# Tuning a minibinder against a putative pentatricopeptide protein

The starting design is a 77-residue minibinder, two helices joined by a loop. It lies along a largely helical surface of its target, a putative pentatricopeptide protein from the fabid plants. The target sequence may represent a single domain.

Target: MHHARRVVDLMVRLGVGRDLTVHNLFLMTHCFAGDMAAAAEILREMEDVGLVGDARTFDALVMGACKVGKVEVAMVLVRRMVDDGVPVLYSTHMFLIGALLENECFEEAVKYVKCFGGKDKALDADIYGCLGRKLAKMKRVEEAMMILEEMKQRGLSMGYKLKRFYENNGV

Starting design: SQIEEDERLIRELQRIQAENRDVIERLSRIVRRGEVEDDEQENTFLFTIQSLDLINRQLSTIIRVLRERIRRLRRQQ

In silico complex, binder last:
């Protein structure tokens, strides 16, 4: 917040107009605070000046939807990202997986992760690893082990802590 | 002079960018290793990472504008 204000002040002194990056920064800030009314105003301003949202725009909106408990809205937003060819960011995956598990939507979380799997082993390892770690933290051992076994069968890299969990709970 | 002031500002902005990149790297490592205390801390770290990335992108735009101004002023000397 403090740095964002200094950047805007400097832009004003230099005569630099607001661009998509600045709008995304304000949007991000309002969404993190859960102020979705202010977020909607930012979106209207972007439309008025002809700025088309990008992956960072959707990331902020998904975070905001998750923050206010609207996981179904977050899922719709991610579907739109895919349909529009907008890359889904690592943080966007993390926000959504966390929200799904917080709302006890375990089957939906697994389906979500599998929907994005199969394109990039590094990305797959990150997303599956996130789900596995969260399930393990929640003490959902059987579900965590199912995810970890799939990671092993597909040759996806586990981090040290996750590999130790797998070894301690497997045969 | 204005050139000297602009050059000092560019160096300060680049220093801020480097500090932000260091924070981004440290927080990203914590998140990817699953070393966060809880989901609230994770969300705060992810928000911080994305915000600092956006700030650094805007700082790059500002630096470009300042360098262009320096070039114009040098042509007048």
């Amino acid at each position: 917040m403090h740095h964002a204000r200094r950047v805007v002040d400097l832009m004003v002194r230099l005569g630099v107009g607001r661009d998509l990056t600045v709008h995304n920064l304000f949007l991000m800030t309002h969404c993190f605070a859960g102020d979705m009314a202010a977020a909607a105003e930012i979106l209207r301003e972007m439309e008025d000046v002809g700025l088309v949202g990008d992956a960072r725009t959707f990331d902020a909106l998904v975070m905001g939807a998750c923050k206010v408990g609207k996981v179904e809205v977050a899922m719709v937003l991610v579907r739109r990202m895919v349909d529009d060819g907008v890359p889904v960011l690592y943080s966007t995956h993390m926000f959504l997986i966390g929200a799904l598990l917080e709302n006890e939507c375990f089957e939906e979380a697994v389906k979500y992760v599998k929907c994005f799997g199969g394109k990039d082993k590094a990305l797959d390892a990150d997303i599956y690893g996130c789900l596995g770690r969260k399930l393990a933290k929640m003490k959902r051992v059987e579900e965590a082990m199912m995810i970890l076994e799939e990671m092993k069968q597909r040759g996806l890299s586990m981090g040290y802590k996750l590999k130790r969990f797998y070894e301690n709970n497997g045969v | 002079s204005q050139i000297e002031e602009d050059e000092r500002l560019i160096r300060e902005l680049q220093r801020i960018q480097a500090e932000n990149r260091d924070v981004i790297e440290r927080l990203s490592r914590i998140v990817r290793r699953g070393e966060v205390e809880d989901d609230e801390q994770e969300n705060t770290f992810l928000f911080t990472i994305q915000s600092l990335d956006l700030i650094n992108r805007q700082l790059s735009t500002i630096i470009r504008v300042l360098r262009e101004r320096i070039r114009r002023l040098r042509r007048q000397q």

Every structure and outcome here is a computed view of the interface, with no lab measurement behind it.

The binder's second helix does most of the touching. Near its start, Asp39 and Glu42 form salt bridges with target Lys134. In the middle, binder Leu46, Phe47, Gln50 and Leu54 cover a surface that includes target Leu25, Met28, Arg56 and Phe95. Further along, binder Gln58, Ile62 and Leu66 meet the target's N-terminal region. The first helix contributes Leu9 and Leu13 against target Leu10, and Arg32 paired with target Asp126.

Each mutant is made from, and compared with, the best design so far, called the template. All edits are in the binder.

Mutant 1. Predicted binding to the target under L46K is severely impaired. Leu46 rests against target Ser91, Met94 and Phe95, whereas the lysine version cannot be placed on the target with any confidence. There are no new contacts to read, but burying a charge against methionine and phenylalanine is a likely cost. Leucine stays.

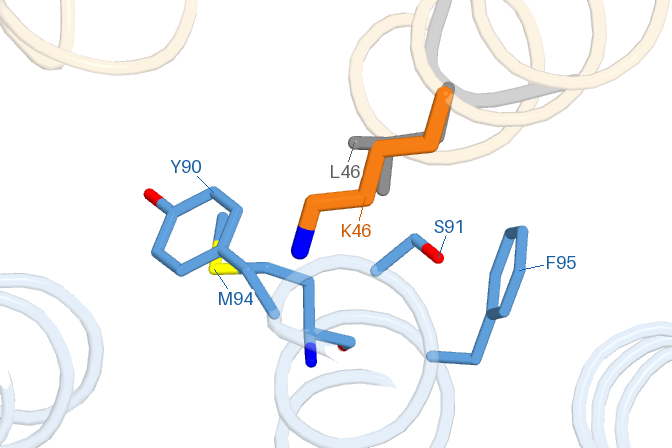
L46K laid onto the template's pose near target Tyr90, Ser91, Met94 and Phe95, with the old side chain gray, the new one orange and target residues blue. Here and below, any dashes link polar atoms that lie close in one sampled model; the text follows the consensus of the predictions, so the two can differ.

Mutant 2. In the model, D53E renders the binder less sticky toward the target. Both acids form a salt bridge with target Arg56. Elsewhere, binder Arg57 gains contact with target Thr21, while binder Arg32 loses its hold on target Tyr90. The longer side chain may keep its bridge only by nudging the binder out of place. The edit is dropped.

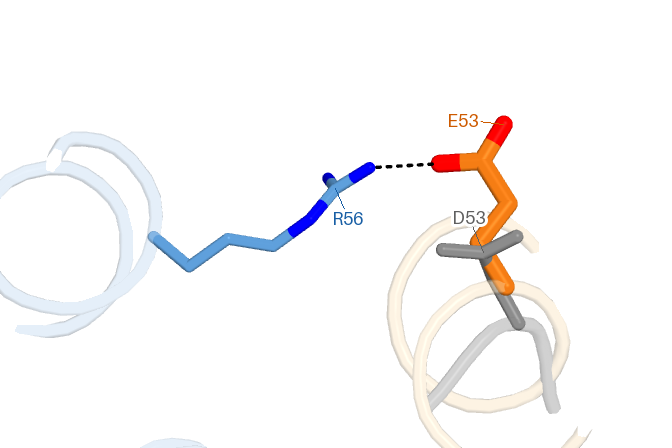
D53E beside target Arg56.

Mutant 3. The R15Q variant's predicted affinity probably stays level with the template's. Neither side chain at this first-helix position makes lasting contact with the target. A salt bridge appears between binder Glu12 and target Arg6 without evident benefit, and the starting design remains the template.

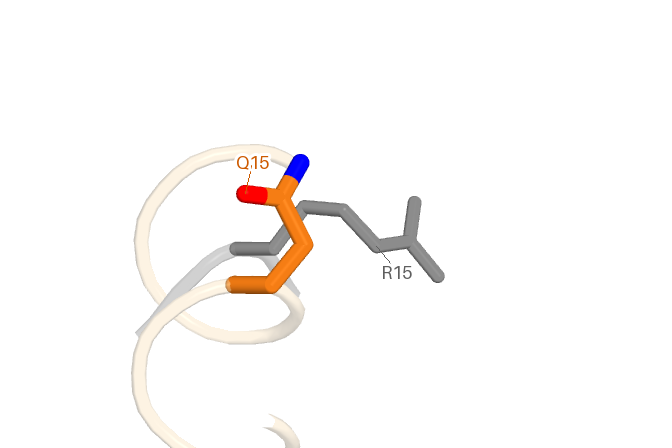
R15Q, with no target residue near enough to draw.

Mutant 4. Computed binding under Q58I is greatly improved. Gln58 holds a polar amide among target Val7, Met11 and Val22, all hydrophobic. Isoleucine keeps those neighbors and also reaches target Thr21 and Leu25. It probably suits this patch because it buries hydrocarbon without taking an amide away from water. Q58I is carried forward into the template.

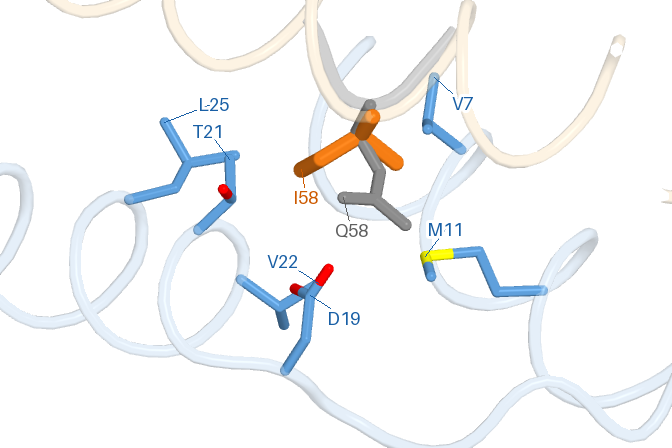
Q58I among target Val7, Met11, Asp19, Thr21, Val22 and Leu25.

Mutant 5. I58V is predicted to make the binder less sticky. Valine, one carbon smaller, still meets target Val7, Met11, Thr21 and Val22 but falls short of Leu25. With such similar chemistry, the difference seems to lie in how fully the side chain fills the space. Isoleucine stays.

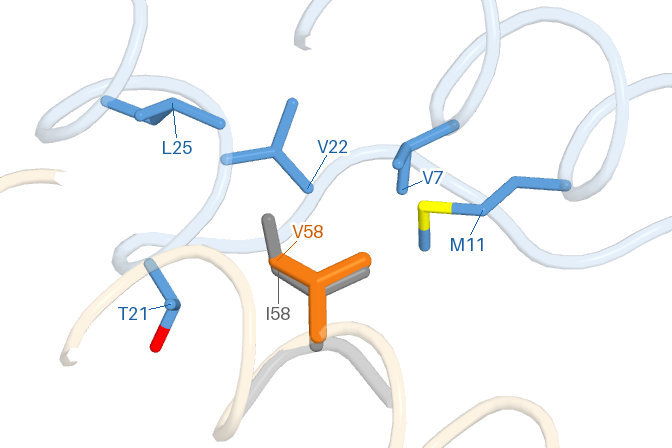
I58V against target Val7, Met11, Thr21, Val22 and Leu25.

Mutant 6. The Q50I variant's modelled affinity probably rises above the template's. Gln50 lies against target Met28 and Ser91; isoleucine keeps Met28 and trades Ser91 for Arg56 and Phe95. Some contacts disappear elsewhere: binder Leu46 with target Ser91, binder Phe47 with target Met63, and the salt bridge from binder Asp53 to target Arg56. A compact hydrophobic group beside methionine and phenylalanine apparently outweighs those losses. The template is now Q50I+Q58I.

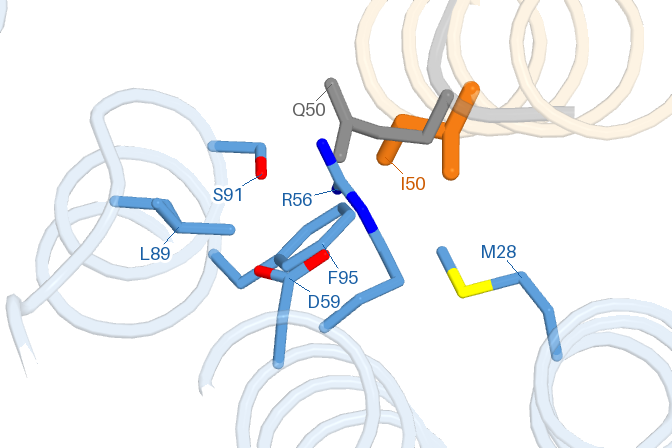
Q50I with target Met28, Arg56, Asp59, Leu89, Ser91 and Phe95.

Mutant 7. Under E42D, predicted binding is impaired. Glu42 both leans on target Met94 and pairs with target Lys134. The shorter aspartate bridges to Lys134 and Lys137 but leaves Met94, which binder Val31 now touches. The added charge pairing seems a poor substitute for glutamate's packing, and Glu42 is retained.

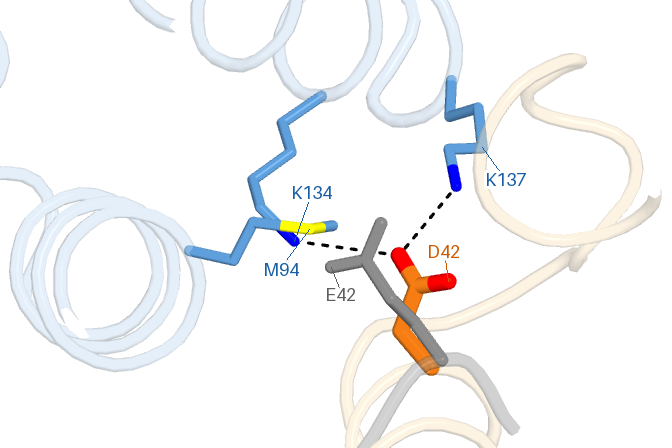
E42D near target Met94, Lys134 and Lys137.

Mutant 8. L54S leaves the binder less sticky in the prediction. Leu54 nestles among target Thr21, Asn24, Leu25 and Arg56. Serine reaches only Leu25, and neighboring binder Ile55 loses its own contact with that residue. A small polar side chain probably leaves the middle of the interface underfilled. The template keeps leucine.

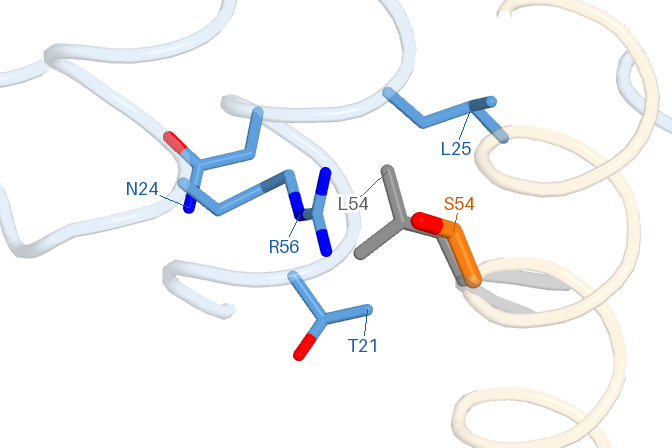
L54S among target Thr21, Asn24, Leu25 and Arg56.

Mutant 9. The R69K variant's computed affinity probably matches the template's. Arg69, late in the second helix, only grazes target Leu14, and lysine finds no consistent partner. Exchanging positive residues at the rim appears to matter little, and the edit is not kept.

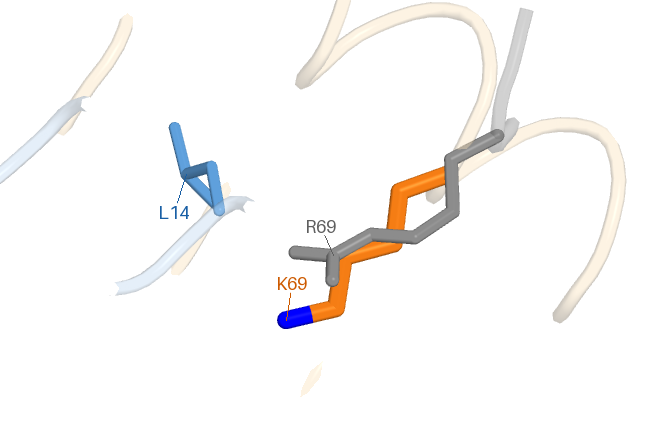
R69K near target Leu14.

Mutant 10. Binding under E12D is predicted to be preserved. In this comparison neither acid engages the target steadily from its place on the first helix, so shortening the side chain has little to disturb. The template is unchanged.

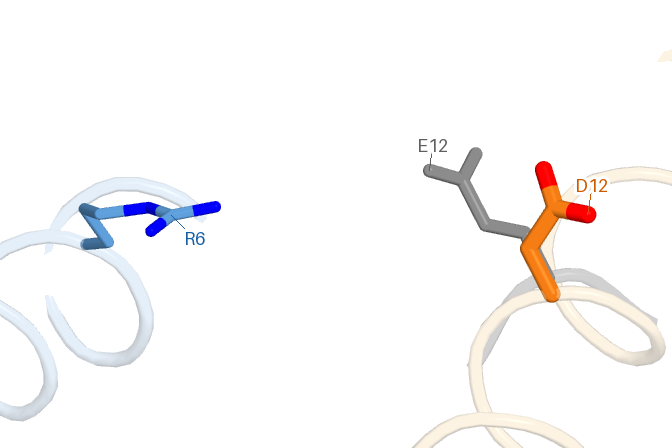
E12D with target Arg6.

Mutant 11. I50R renders the modelled binder far less sticky. Ile50 touches target Met28, Arg56 and Phe95. Arginine keeps Met28 and forms a salt bridge with target Asp59, but it gives up Phe95 and brings positive charge close to target Arg56. Binder Arg57 now crowds Arg56 as well. Repulsion and lost hydrophobic packing plausibly overwhelm the new bridge, so isoleucine remains.

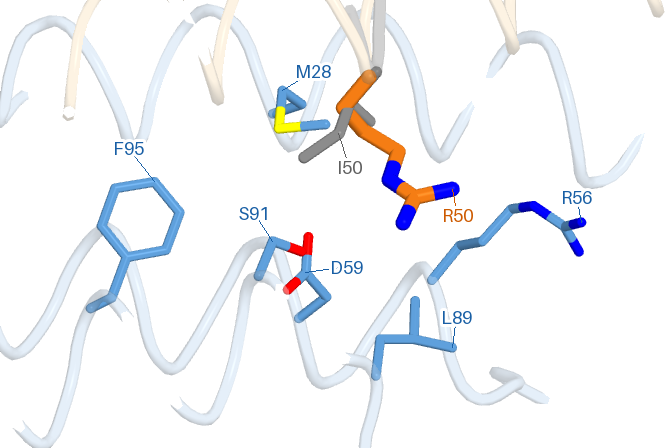
I50R with target Met28, Arg56, Asp59, Leu89, Ser91 and Phe95.

Mutant 12. The F47R variant's predicted affinity probably sinks far below the template's. The Phe47 ring sits against target Met28, Thr29 and Phe32. Arginine still touches Met28 and Phe32 and hydrogen bonds to Thr29. Elsewhere, binder Val31 meets target Met94, and binder Gly34 gains a backbone hydrogen bond with target Lys137. These additions apparently cannot pay for replacing an aromatic ring with a charge in a greasy patch. Phe47 stays.

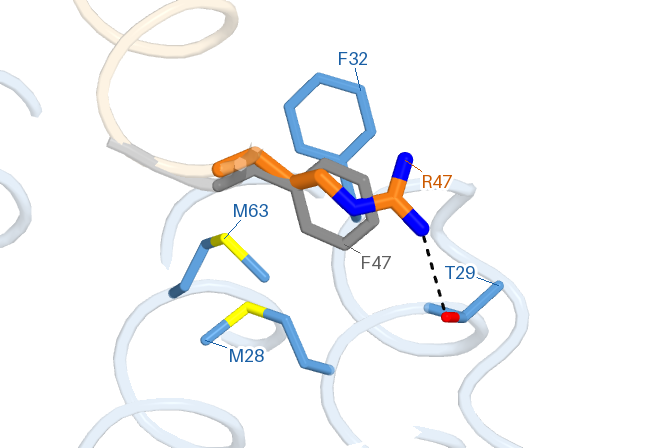
F47R facing target Met28, Thr29, Phe32 and Met63.

Mutant 13. Modelled binding under I50Y is severely impaired. Tyrosine lies against target Met28 and Ser91 and hydrogen bonds to the serine, but it lacks isoleucine's contacts with target Arg56 and Phe95. The backbone bond between binder Gly34 and target Lys137 appears again. Tyrosine is uncharged, so shape probably matters here too: the long, flat ring may not fit where isoleucine does. The edit is discarded.

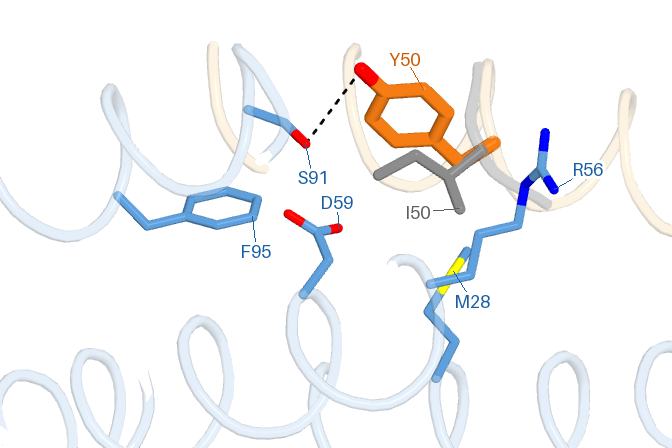
I50Y with target Met28, Arg56, Asp59, Ser91 and Phe95.

Mutant 14. V31Q is expected to make the binder less sticky. Val31, near the end of the first helix, only brushes target Tyr90, Met94 and Arg133, and glutamine brushes Met94 alone. Such faint contacts do not explain the result. The template keeps valine.

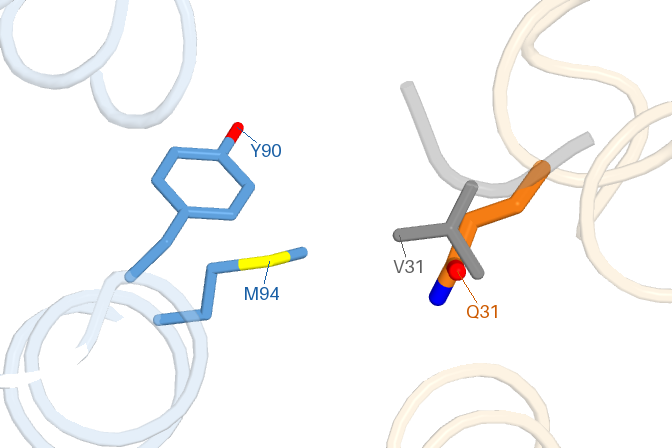
V31Q near target Tyr90 and Met94.

Mutant 15. The E42W variant's computed affinity probably falls below the template's. Tryptophan keeps the contact with target Met94 but cannot form glutamate's salt bridge with target Lys134. This mirrors E42D, which keeps the charge and loses the packing. Together they suggest that the position needs both, and glutamate stays.

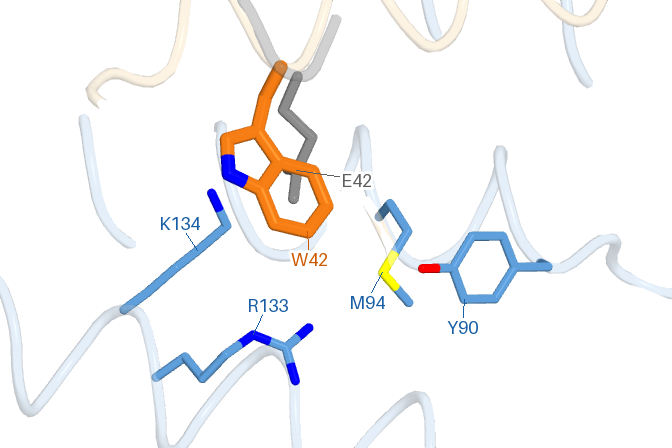
E42W beside target Tyr90, Met94, Arg133 and Lys134.

Mutant 16. Predicted binding under F47Y is preserved. Tyrosine covers target Met28, Thr29 and Phe32 as phenylalanine does, and adds a hydrogen bond to Thr29. Arginine also bonds to Thr29 and fares far worse, so the aromatic ring is probably what counts. With no clear gain, the template keeps Phe47.

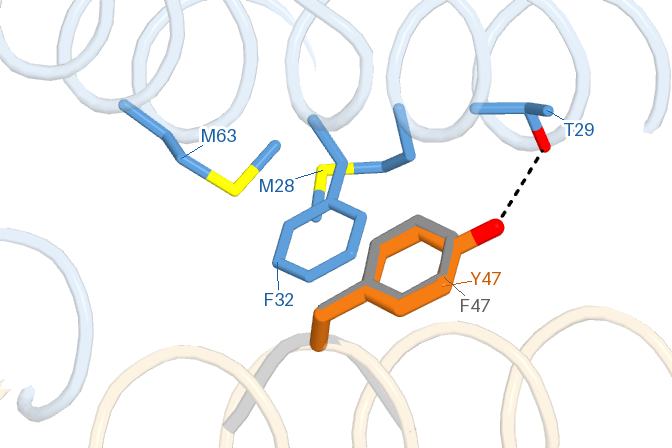
F47Y facing target Met28, Thr29, Phe32 and Met63.

Mutant 17. In the model, L66I makes the binder no more or less sticky. Either isomer rests on target Leu14, and binder Leu9 loses contact with target Leu10 at no apparent cost. This end of the interface seems to tolerate a change in hydrophobic shape. Leu66 is retained.

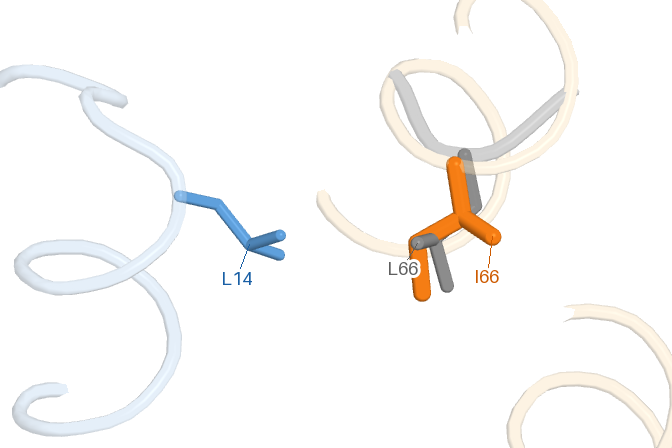
L66I against target Leu14.

Mutant 18. The I58E variant's predicted affinity probably drops below the template's. In the current template, Ile58 touches target Val7, Met11, Thr21 and Val22. Glutamate loses Thr21 and sets a negative charge among the hydrophobic residues, close to target Asp19. Charge burial and repulsion likely outweigh a new contact between binder Ile55 and target His3. Isoleucine stays.

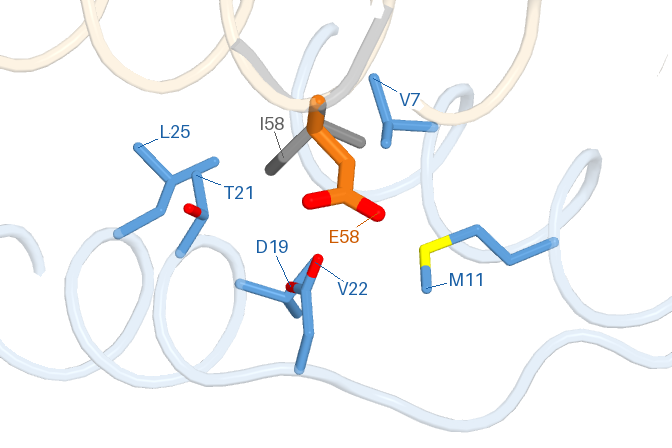
I58E among target Val7, Met11, Asp19, Thr21, Val22 and Leu25.

The best design overall is Q50I+Q58I. It is predicted to bind far better than the starting design, and its interface is modelled with confidence.

Final design: SQIEEDERLIRELQRIQAENRDVIERLSRIVRRGEVEDDEQENTFLFTIISLDLINRILSTIIRVLRERIRRLRRQQ

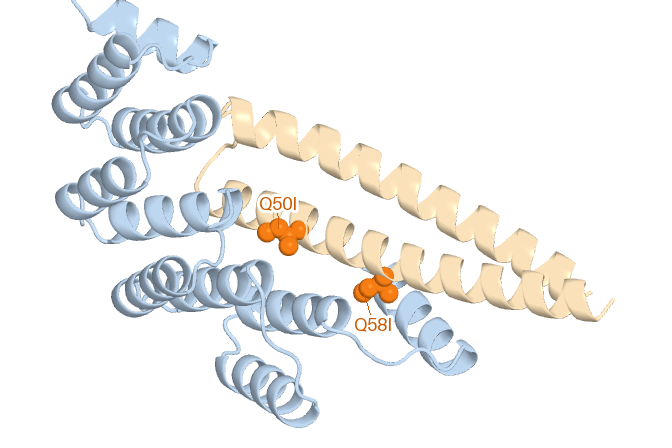
The final complex, with the target pale blue, the binder pale orange and the Q50I+Q58I side chains as orange spheres.

For this target, the predictions favor a hydrophobic stripe along the binder's second helix, carried by positions 46, 47, 50, 54 and 58. Leucine suits position 46, against target Met94 and Phe95, and position 54, against target Thr21, Asn24, Leu25 and Arg56. Position 47 favors an aromatic ring, phenylalanine or tyrosine, over target Met28 and Phe32. Isoleucine is the best of the residues tried at position 50, beside target Met28 and Phe95, and at position 58, among target Val7, Met11 and Val22.

Around that stripe, the predictions favor glutamate at binder position 42, where it reaches both target Met94 and Lys134. They also prefer valine to glutamine at position 31 and, in the starting design, aspartate to glutamate at 53. The modest swaps at binder positions 12, 15, 66 and 69 make little difference.

They argue against putting charges in the stripe, particularly a positive one near target Arg56 or a negative one near target Asp19. They also disfavor smaller side chains at binder positions 54 and 58, and a bulky tyrosine at 50. In these models, a new hydrogen bond or salt bridge does not make up for losing a well-fitted hydrophobic side chain.